# Shaping a minibinder against a Pezizomycotina RBP protein

The target is the RBP protein from Pezizomycotina, possibly a single domain of it: MSTYQTEEIMAEGGVRWILSHEEREHLGELLDVDASTFDNLKGNIMNRSRMACKKCGKLSGLDDIVHGAVELGVHTKGLMIHTLVHGPAGGSPAHAVDCSRCSEQFEGVFLWFSPSNWTF

The starting minibinder is: SEEEEIVERVLKVLLKVPYLTSEELADYFKRLGISVERFARLFQKYKDKVLERYFKKSGLSIDVFIKGDYVYFVYGNGAVIAIPIEAVKKLN

Co-folded model of the target and the binder:
Amino acid sequence: MSTYQTEEIMAEGGVRWILSHEEREHLGELLDVDASTFDNLKGNIMNRSRMACKKCGKLSGLDDIVHGAVELGVHTKGLMIHTLVHGPAGGSPAHAVDCSRCSEQFEGVFLWFSPSNWTF
Amino acid sequence: SEEEEIVERVLKVLLKVPYLTSEELADYFKRLGISVERFARLFQKYKDKVLERYFKKSGLSIDVFIKGDYVYFVYGNGAVIAIPIEAVKKLN
Repeated sequence: MSTYQTEEIMAEGGVRWILSHEEREHLGELLDVDASTFDNLKGNIMNRSRMACKKCGKLSGLDDIVHGAVELGVHTKGLMIHTLVHGPAGGSPAHAVDCSRCSEQFEGVFLWFSPSNWTF
Repeated sequence: SEEEEIVERVLKVLLKVPYLTSEELADYFKRLGISVERFARLFQKYKDKVLERYFKKSGLSIDVFIKGDYVYFVYGNGAVIAIPIEAVKKLN
């Protein structure tokens, strides 16, 4: 039985996405680093619960966000690794996320929150 | 059209890349070979069509306008990116 993805509801409406082994491995592939790089990452607080892709059933993850950024070629891999490990430094624009498995756009908007703005 | 395609490409960057910085966006305009001023005009012409076609499920909104020496990119959630006009200037 494969490890499933989970989440933790935080104070003031943030959602901490607890990464599965599979999600960390996918991030490692996308960024050319070992999956253990993401074992204790801080950049996993989002504005919403994970949702299933309506086309293929994949649960939304940080791997989908990183896949889109890599595909568009705007961020360096180093910036993405740093942002994942340490968390974003400040507020982010709301953005759309496409499923990395099938390219279907997830419904709604995603915000990737800075961990410094949250009380645990 | 080429103009519509430019708007599509820039909106995909603006609306799908998390933590986009003003430096990264300015560099992207330089790679495209288009000034931010020209983009602001093209945006007004094609924004509704591109947003409806590619961003309907997300419901995202963005506005782009010139004020003083800057072009402002204002997201529906209130986030703002500002690029000096002189940072990305190209003869058209």

Every structure and every effect on binding described here comes from computation rather than experiment.

## The loop after the first helix and its neighbours

Will the target be bound less tightly after Pro18→Met and Tyr54→Asn? Yes, less tightly in the prediction than by the starting design, which remains our reference. In the binder's loop, Pro18 rests against target Ile65, His95 and Trp112. Methionine reaches further, to target Val66, Met80 and Leu84, but neighbouring binder Tyr19 loses hydrogen bonds to target Ser92 and Trp112. Position 54, in the third helix, keeps its backbone bond to target Gln105. Proline's rigidity may matter more than extra reach, though the two mutations are not separated.

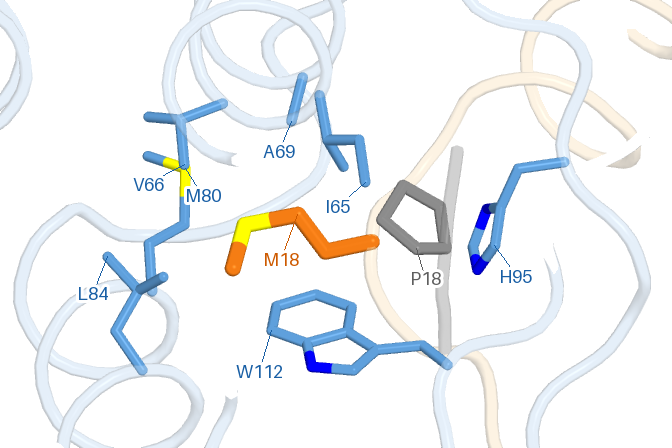
Pro18→Met, with the old side chain in gray, the new in orange, and target residues including Ile65, Met80 and Trp112 in blue. In every panel, a dashed line is a polar contact in that particular model; the description keeps to bonds found in a majority of the models.

What is the verdict on Val17→Leu and Glu24→His? Highly beneficial for predicted binding, so this becomes the reference. In the loop, leucine keeps valine's contacts with target Val74 and His75 but leaves Leu72. In the second helix, histidine exchanges glutamate's hydrogen bond to target His75 for packing against His75 and Leu79. A ring may suit this largely nonpolar patch better than a negative charge, but the credit belongs to the pair.

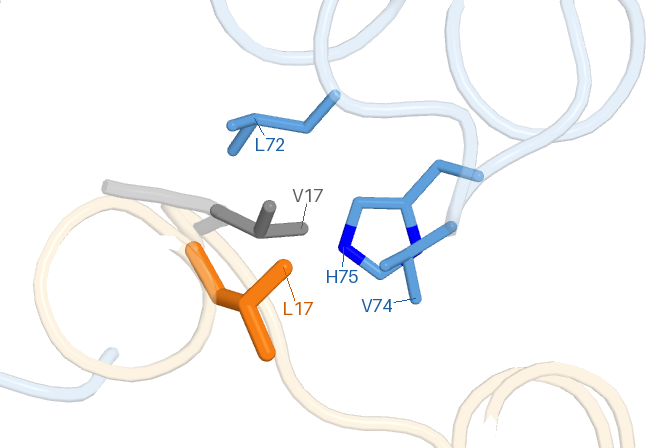
Val17→Leu beside target Leu72, Val74 and His75.

Compared with the reference, does the version with Lys16→Thr and Pro18→Tyr bind better? No, predicted binding declines sharply, and the binder has no reliable placement. Lys16, in the first helix, normally forms a salt bridge with target Asp98, which threonine cannot replace. Tyrosine may also be too large for proline's niche among target Ile65, Ala69, His95 and Trp112.

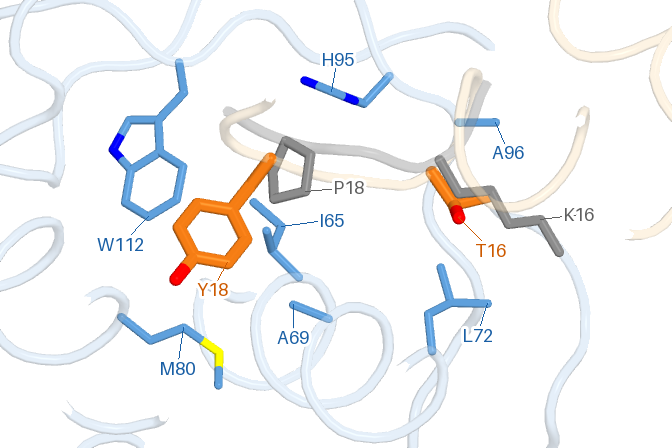
Pro18→Tyr and Lys16→Thr near target Ile65, Ala69, Ala96 and Trp112.

Do Leu20→Ala and Leu60→Ser help or hurt? They hurt predicted binding. Both shorten loop leucines: position 20 gives up target Pro93 and only grazes other residues, while position 60 trades packing across target Ala94, His95, Ala96 and Val109 for a hydrogen bond to the Ala94 backbone. That bond may be poor compensation for the lost nonpolar contact.

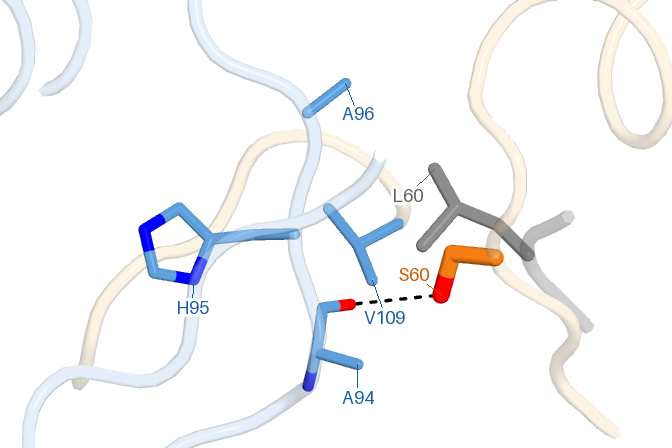
Leu60→Ser beside target Ala94, His95, Ala96 and Val109.

Will the target be held less tightly after Leu20→Arg and Ala79→Leu? Yes, far less tightly, the model predicts, and no dependable arrangement emerges. In the reference, loop residue Leu20 and third-strand Ala79 both touch target Pro93. Added charge or bulk could disrupt the fit around that ring.

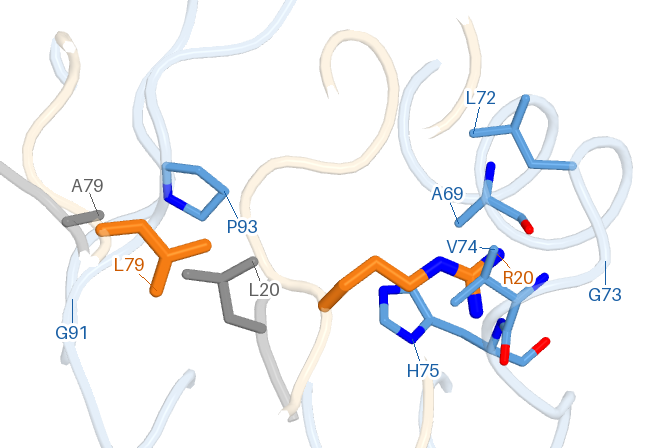
Leu20→Arg and Ala79→Leu overlaid on the reference pose, near target Val74, His75 and Pro93.

And the verdict on Val13→Ser with Tyr75→Arg? Strongly detrimental in the prediction, leaving the binder's position uncertain. Binder Val13, in the first helix, ordinarily meets target Leu72, and binder Tyr75, in the second strand, lies against target Pro93. Both partners are nonpolar, so polar replacements plausibly suit them poorly.

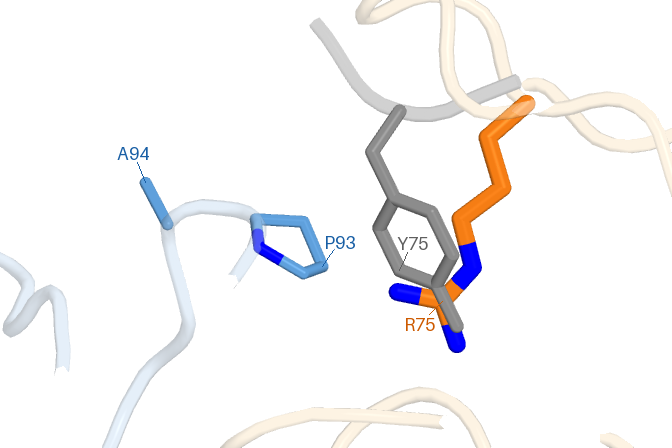
Tyr75→Arg beside target Pro93 and Ala94.

Can you tell whether Tyr19→His with Leu20→Met improves on the reference? It does not: computed binding falls steeply. In the loop, histidine keeps target Thr83 and Pro88 and bonds to Ser92, but loses Leu79 and the hydrogen bond to the Ala89 backbone. Methionine only brushes target Pro93, where leucine sits snugly. Either change could be responsible.

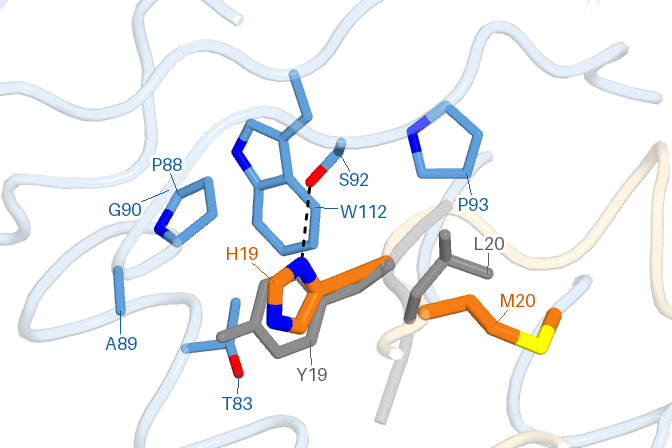
Tyr19→His and Leu20→Met near target Thr83, Pro88, Ser92 and Pro93.

Does Tyr19→Val help or hurt? It helps predicted binding and joins the reference. Valine gives up tyrosine's contacts with target Leu79, Thr83, Pro88 and Ala89, settling against His75 and Trp112 while keeping the backbone bond to His75. Binder His24 also gains a hydrogen bond to target His75 and contact with Thr76. A compact, nonpolar side chain may let the loop and second helix seat better together.

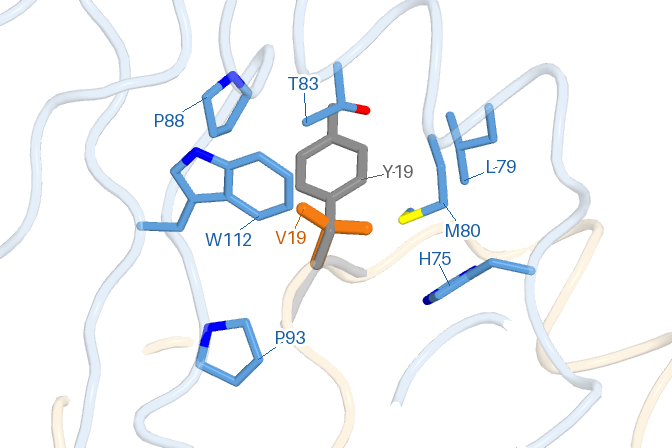
Tyr19→Val among target His75, Leu79, Pro88 and Trp112.

## The surfaces around target Val74 and Pro93

Will the grip loosen after Val13→Thr? No, it is predicted to be about equally tight, and the reference keeps valine. Threonine has nearly the same branched shape and still touches target Leu72, which may explain why the first helix tolerates its hydroxyl.

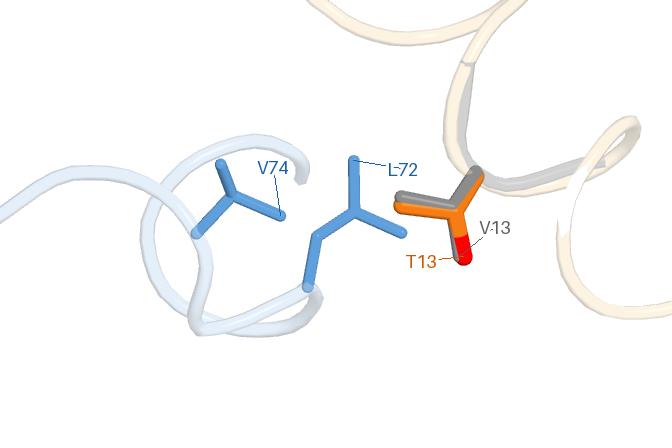
Val13→Thr beside target Leu72 and Val74.

How should we judge Val13→Tyr with Leu17→Ser? As very detrimental to modelled binding, with no trustworthy complex to inspect. The original side chains cover target Leu72 and Val74, respectively. Tyrosine may crowd the first contact, while serine may be too small and polar for the second.

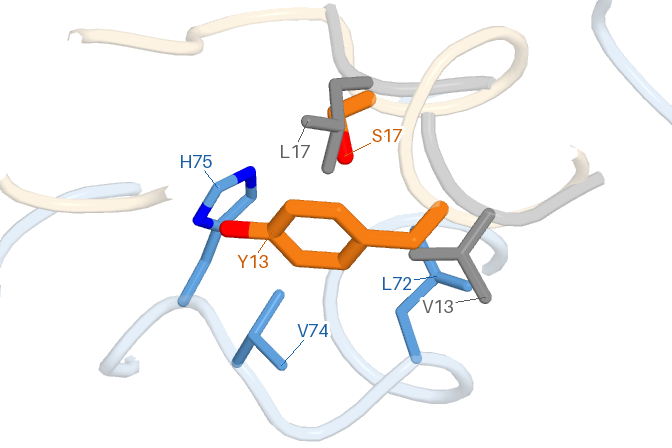
Leu17→Ser and Val13→Tyr near target Leu72, Val74 and His75.

Against the reference, is binding improved by Tyr75→Ile and Asn77→Leu? No, it is predicted to decline greatly. Isoleucine still meets target Pro93. Binder Asn77, in the loop after the second strand, hydrogen-bonds to the backbone of target Ser92 and Ala94, whereas leucine merely touches Ala94. Losing the amide is a plausible cost, though the strand mutation may contribute too.

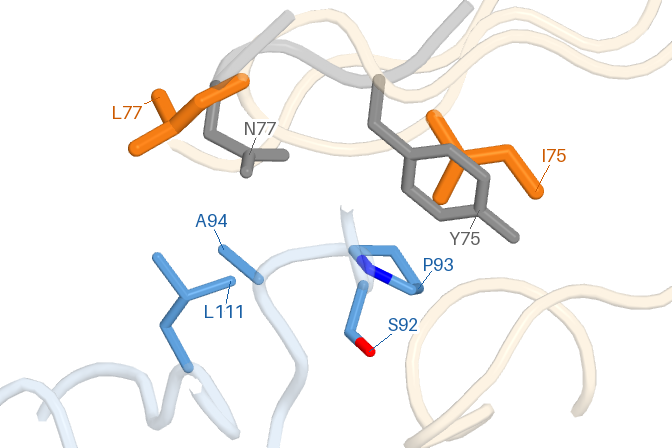
Asn77→Leu and Tyr75→Ile beside target Ser92, Pro93, Ala94 and Leu111.

Does Leu17→Tyr help or hurt? It hurts badly in the prediction, and the binder cannot be placed with confidence. Leucine fits against target Val74, and this lone mutation suggests that the loop has little room there for a long aromatic side chain.

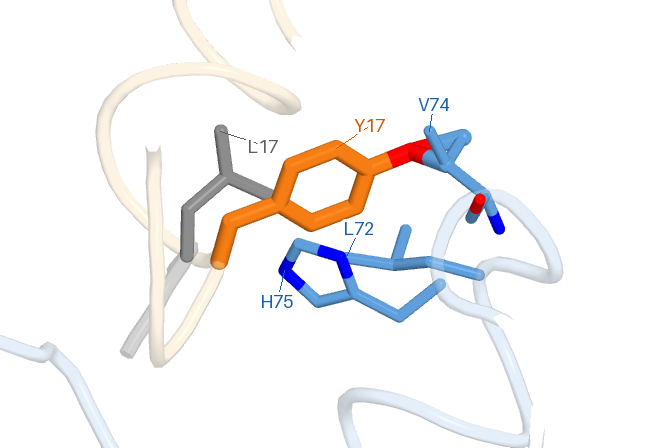
Leu17→Tyr beside target Leu72, Val74 and His75.

Will the target be bound less tightly after Tyr75→Asn? Yes, much less tightly, as computed. Asparagine still touches target Pro93 and even adds a hydrogen bond to the Ala94 backbone. However, binder Asn77 slips off target Pro93, and binder Pro18 and His24 lose their bonds to target Ser92 and His75, respectively. The aromatic ring may support the interface well beyond its own contact.

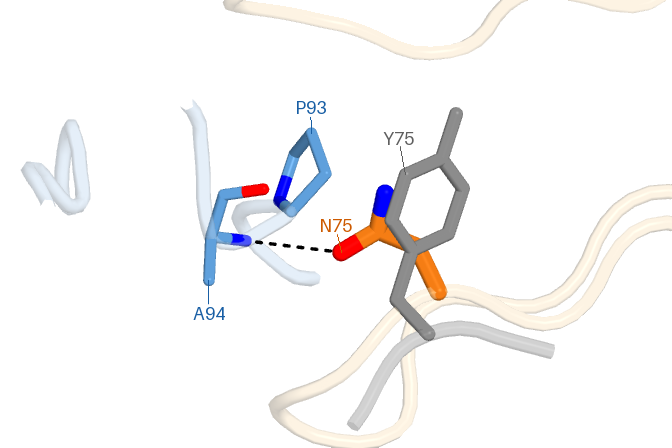
Tyr75→Asn beside target Pro93 and Ala94.

## The flanks at target Leu79 and Gln105, and the ground between

Your verdict on Thr21→Asn and Ser58→Met? Beneficial, by prediction, and both enter the reference. Loop position 21 touches target Leu79 before and after. In the third helix, serine scarcely reaches target Val109, whereas methionine lies against Gln105, and binder Val19 also picks up target Pro88. Methionine's reach is an appealing explanation, but this step does not isolate it.

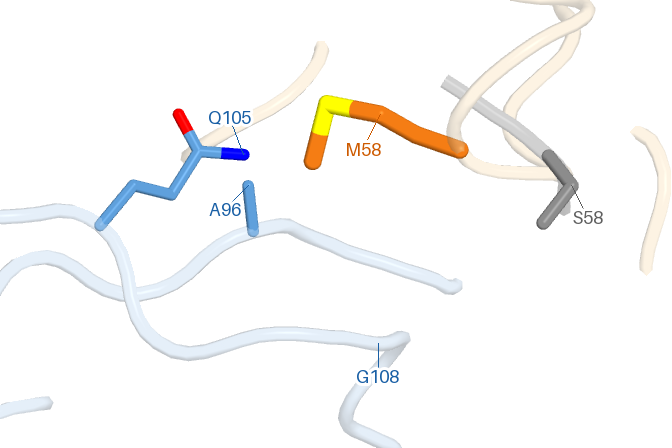
Ser58→Met near target Ala96, Gln105 and Gly108.

Does the version with Leu15→His and Leu17→Lys bind better than the reference? No, expected binding drops a long way, with no convincing docked arrangement. Leu15, in the first helix, pairs with target Ala96 through its backbone, which histidine could in principle also do. Lysine brings a charge to the position facing nonpolar target Val74, a possible cause that this pair cannot confirm.

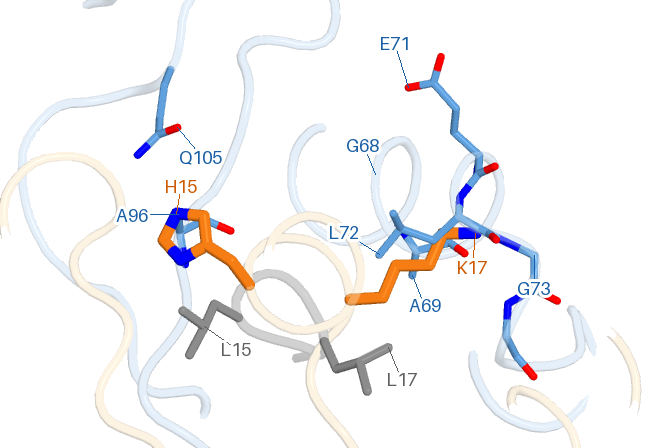
Leu17→Lys and Leu15→His overlaid on the reference pose, near target Leu72, Val74 and Ala96.

Is Asn21→Phe a help or a hindrance? Neither: predicted binding is about the same, so asparagine stays. Like threonine and asparagine, phenylalanine touches target Leu79, suggesting that this loop position accepts quite different side chains.

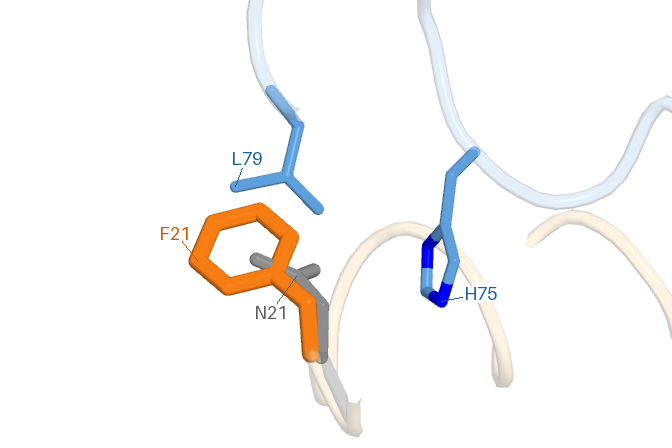
Asn21→Phe beside target His75 and Leu79.

Will the hold weaken after Tyr75→Glu? Yes, the modelled hold is weaker. Glutamate maintains the strand's contact with target Pro93, but binder Val19, Leu60 and Asn77 lose their packing against target Pro88, His95 and Pro93, respectively. Again, simply touching the proline seems insufficient to replace tyrosine's broad ring.

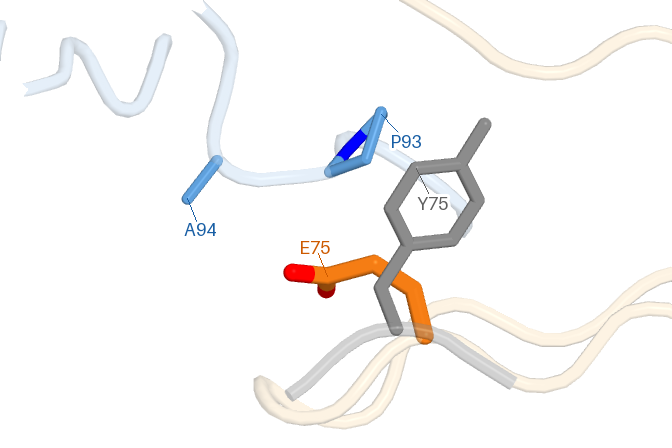
Tyr75→Glu beside target Pro93 and Ala94.

What verdict do Leu15→Glu and Asn77→Tyr receive? Severely detrimental to predicted binding. Neither new residue keeps a consistent contact, so the first helix loses its backbone bond to target Ala96, and position 77 its bonds to target Ser92 and Ala94. Tyrosine may not fit where the small amide does, although glutamate's share is unknown.

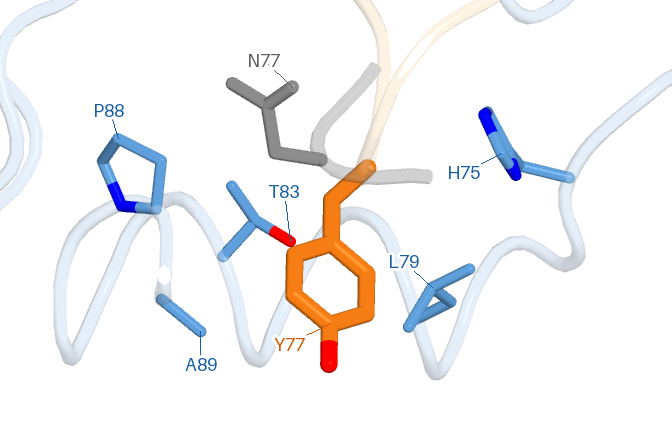
Asn77→Tyr, with the old binder overlaid on the new pose, near target His75, Leu79, Thr83 and Pro88.

Would you say Pro18→His with Tyr28→Glu improves on the reference? No, computed binding declines heavily, and the binding geometry is unresolved. Histidine may fit poorly in the loop's niche by target Ile65 and Trp112, while glutamate removes a second-helix ring that covers target Val74.

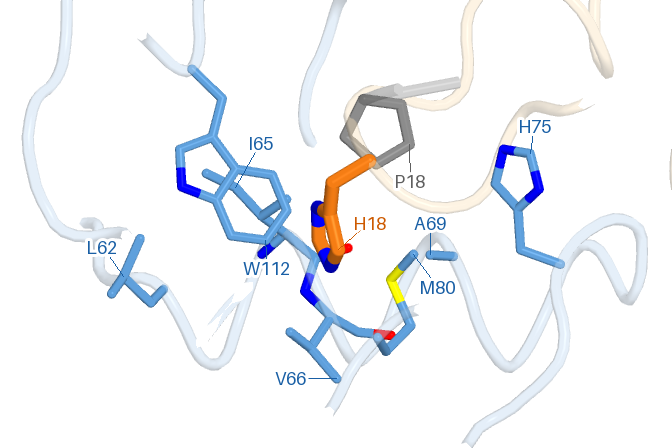
Pro18→His overlaid on the reference pose, among target Ile65, Ala69, Met80 and Trp112.

## The interface as a whole

The best design carries Val17→Leu, Tyr19→Val, Thr21→Asn, Glu24→His and Ser58→Met. Its interface is confidently modelled, and its predicted binding is far better than that of the starting design.

Its sequence is: SEEEEIVERVLKVLLKLPVLNSEHLADYFKRLGISVERFARLFQKYKDKVLERYFKKMGLSIDVFIKGDYVYFVYGNGAVIAIPIEAVKKLN

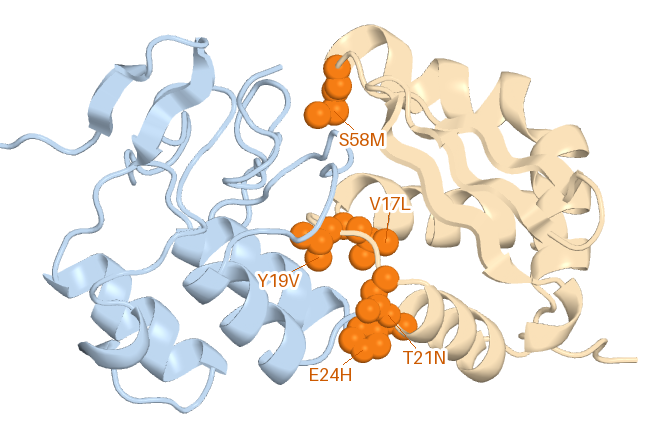
The final complex, with the target in pale blue, the binder in pale orange and the mutated side chains as orange spheres.

So what does this target want? The predictions favor a compact, nonpolar binder loop: Leu17 against target Val74, Pro18 among target Ile65, Ala69, His95 and Trp112, Val19 against target His75 and Trp112, and Leu20 on target Pro93. Around that proline they also favor an aromatic ring at binder position 75 and a small amide at 77 that bonds to the target's backbone. Single mutations support the choices at 17, 19 and 75, while the others rest on paired changes.

With the same caution about pairs, the predictions favor binder His24 beside target His75 and Leu79, Lys16 opposite target Asp98, Met58 reaching target Gln105, and Leu60 covering target Ala94 to Ala96. Binder position 21 is permissive, and 13 accepts threonine. The changes to avoid are tyrosine at 17 and loss of the ring at 75, and probably also polar residues at 17, replacement of Pro18 or Asn77, and shortening of the leucines at 20 and 60.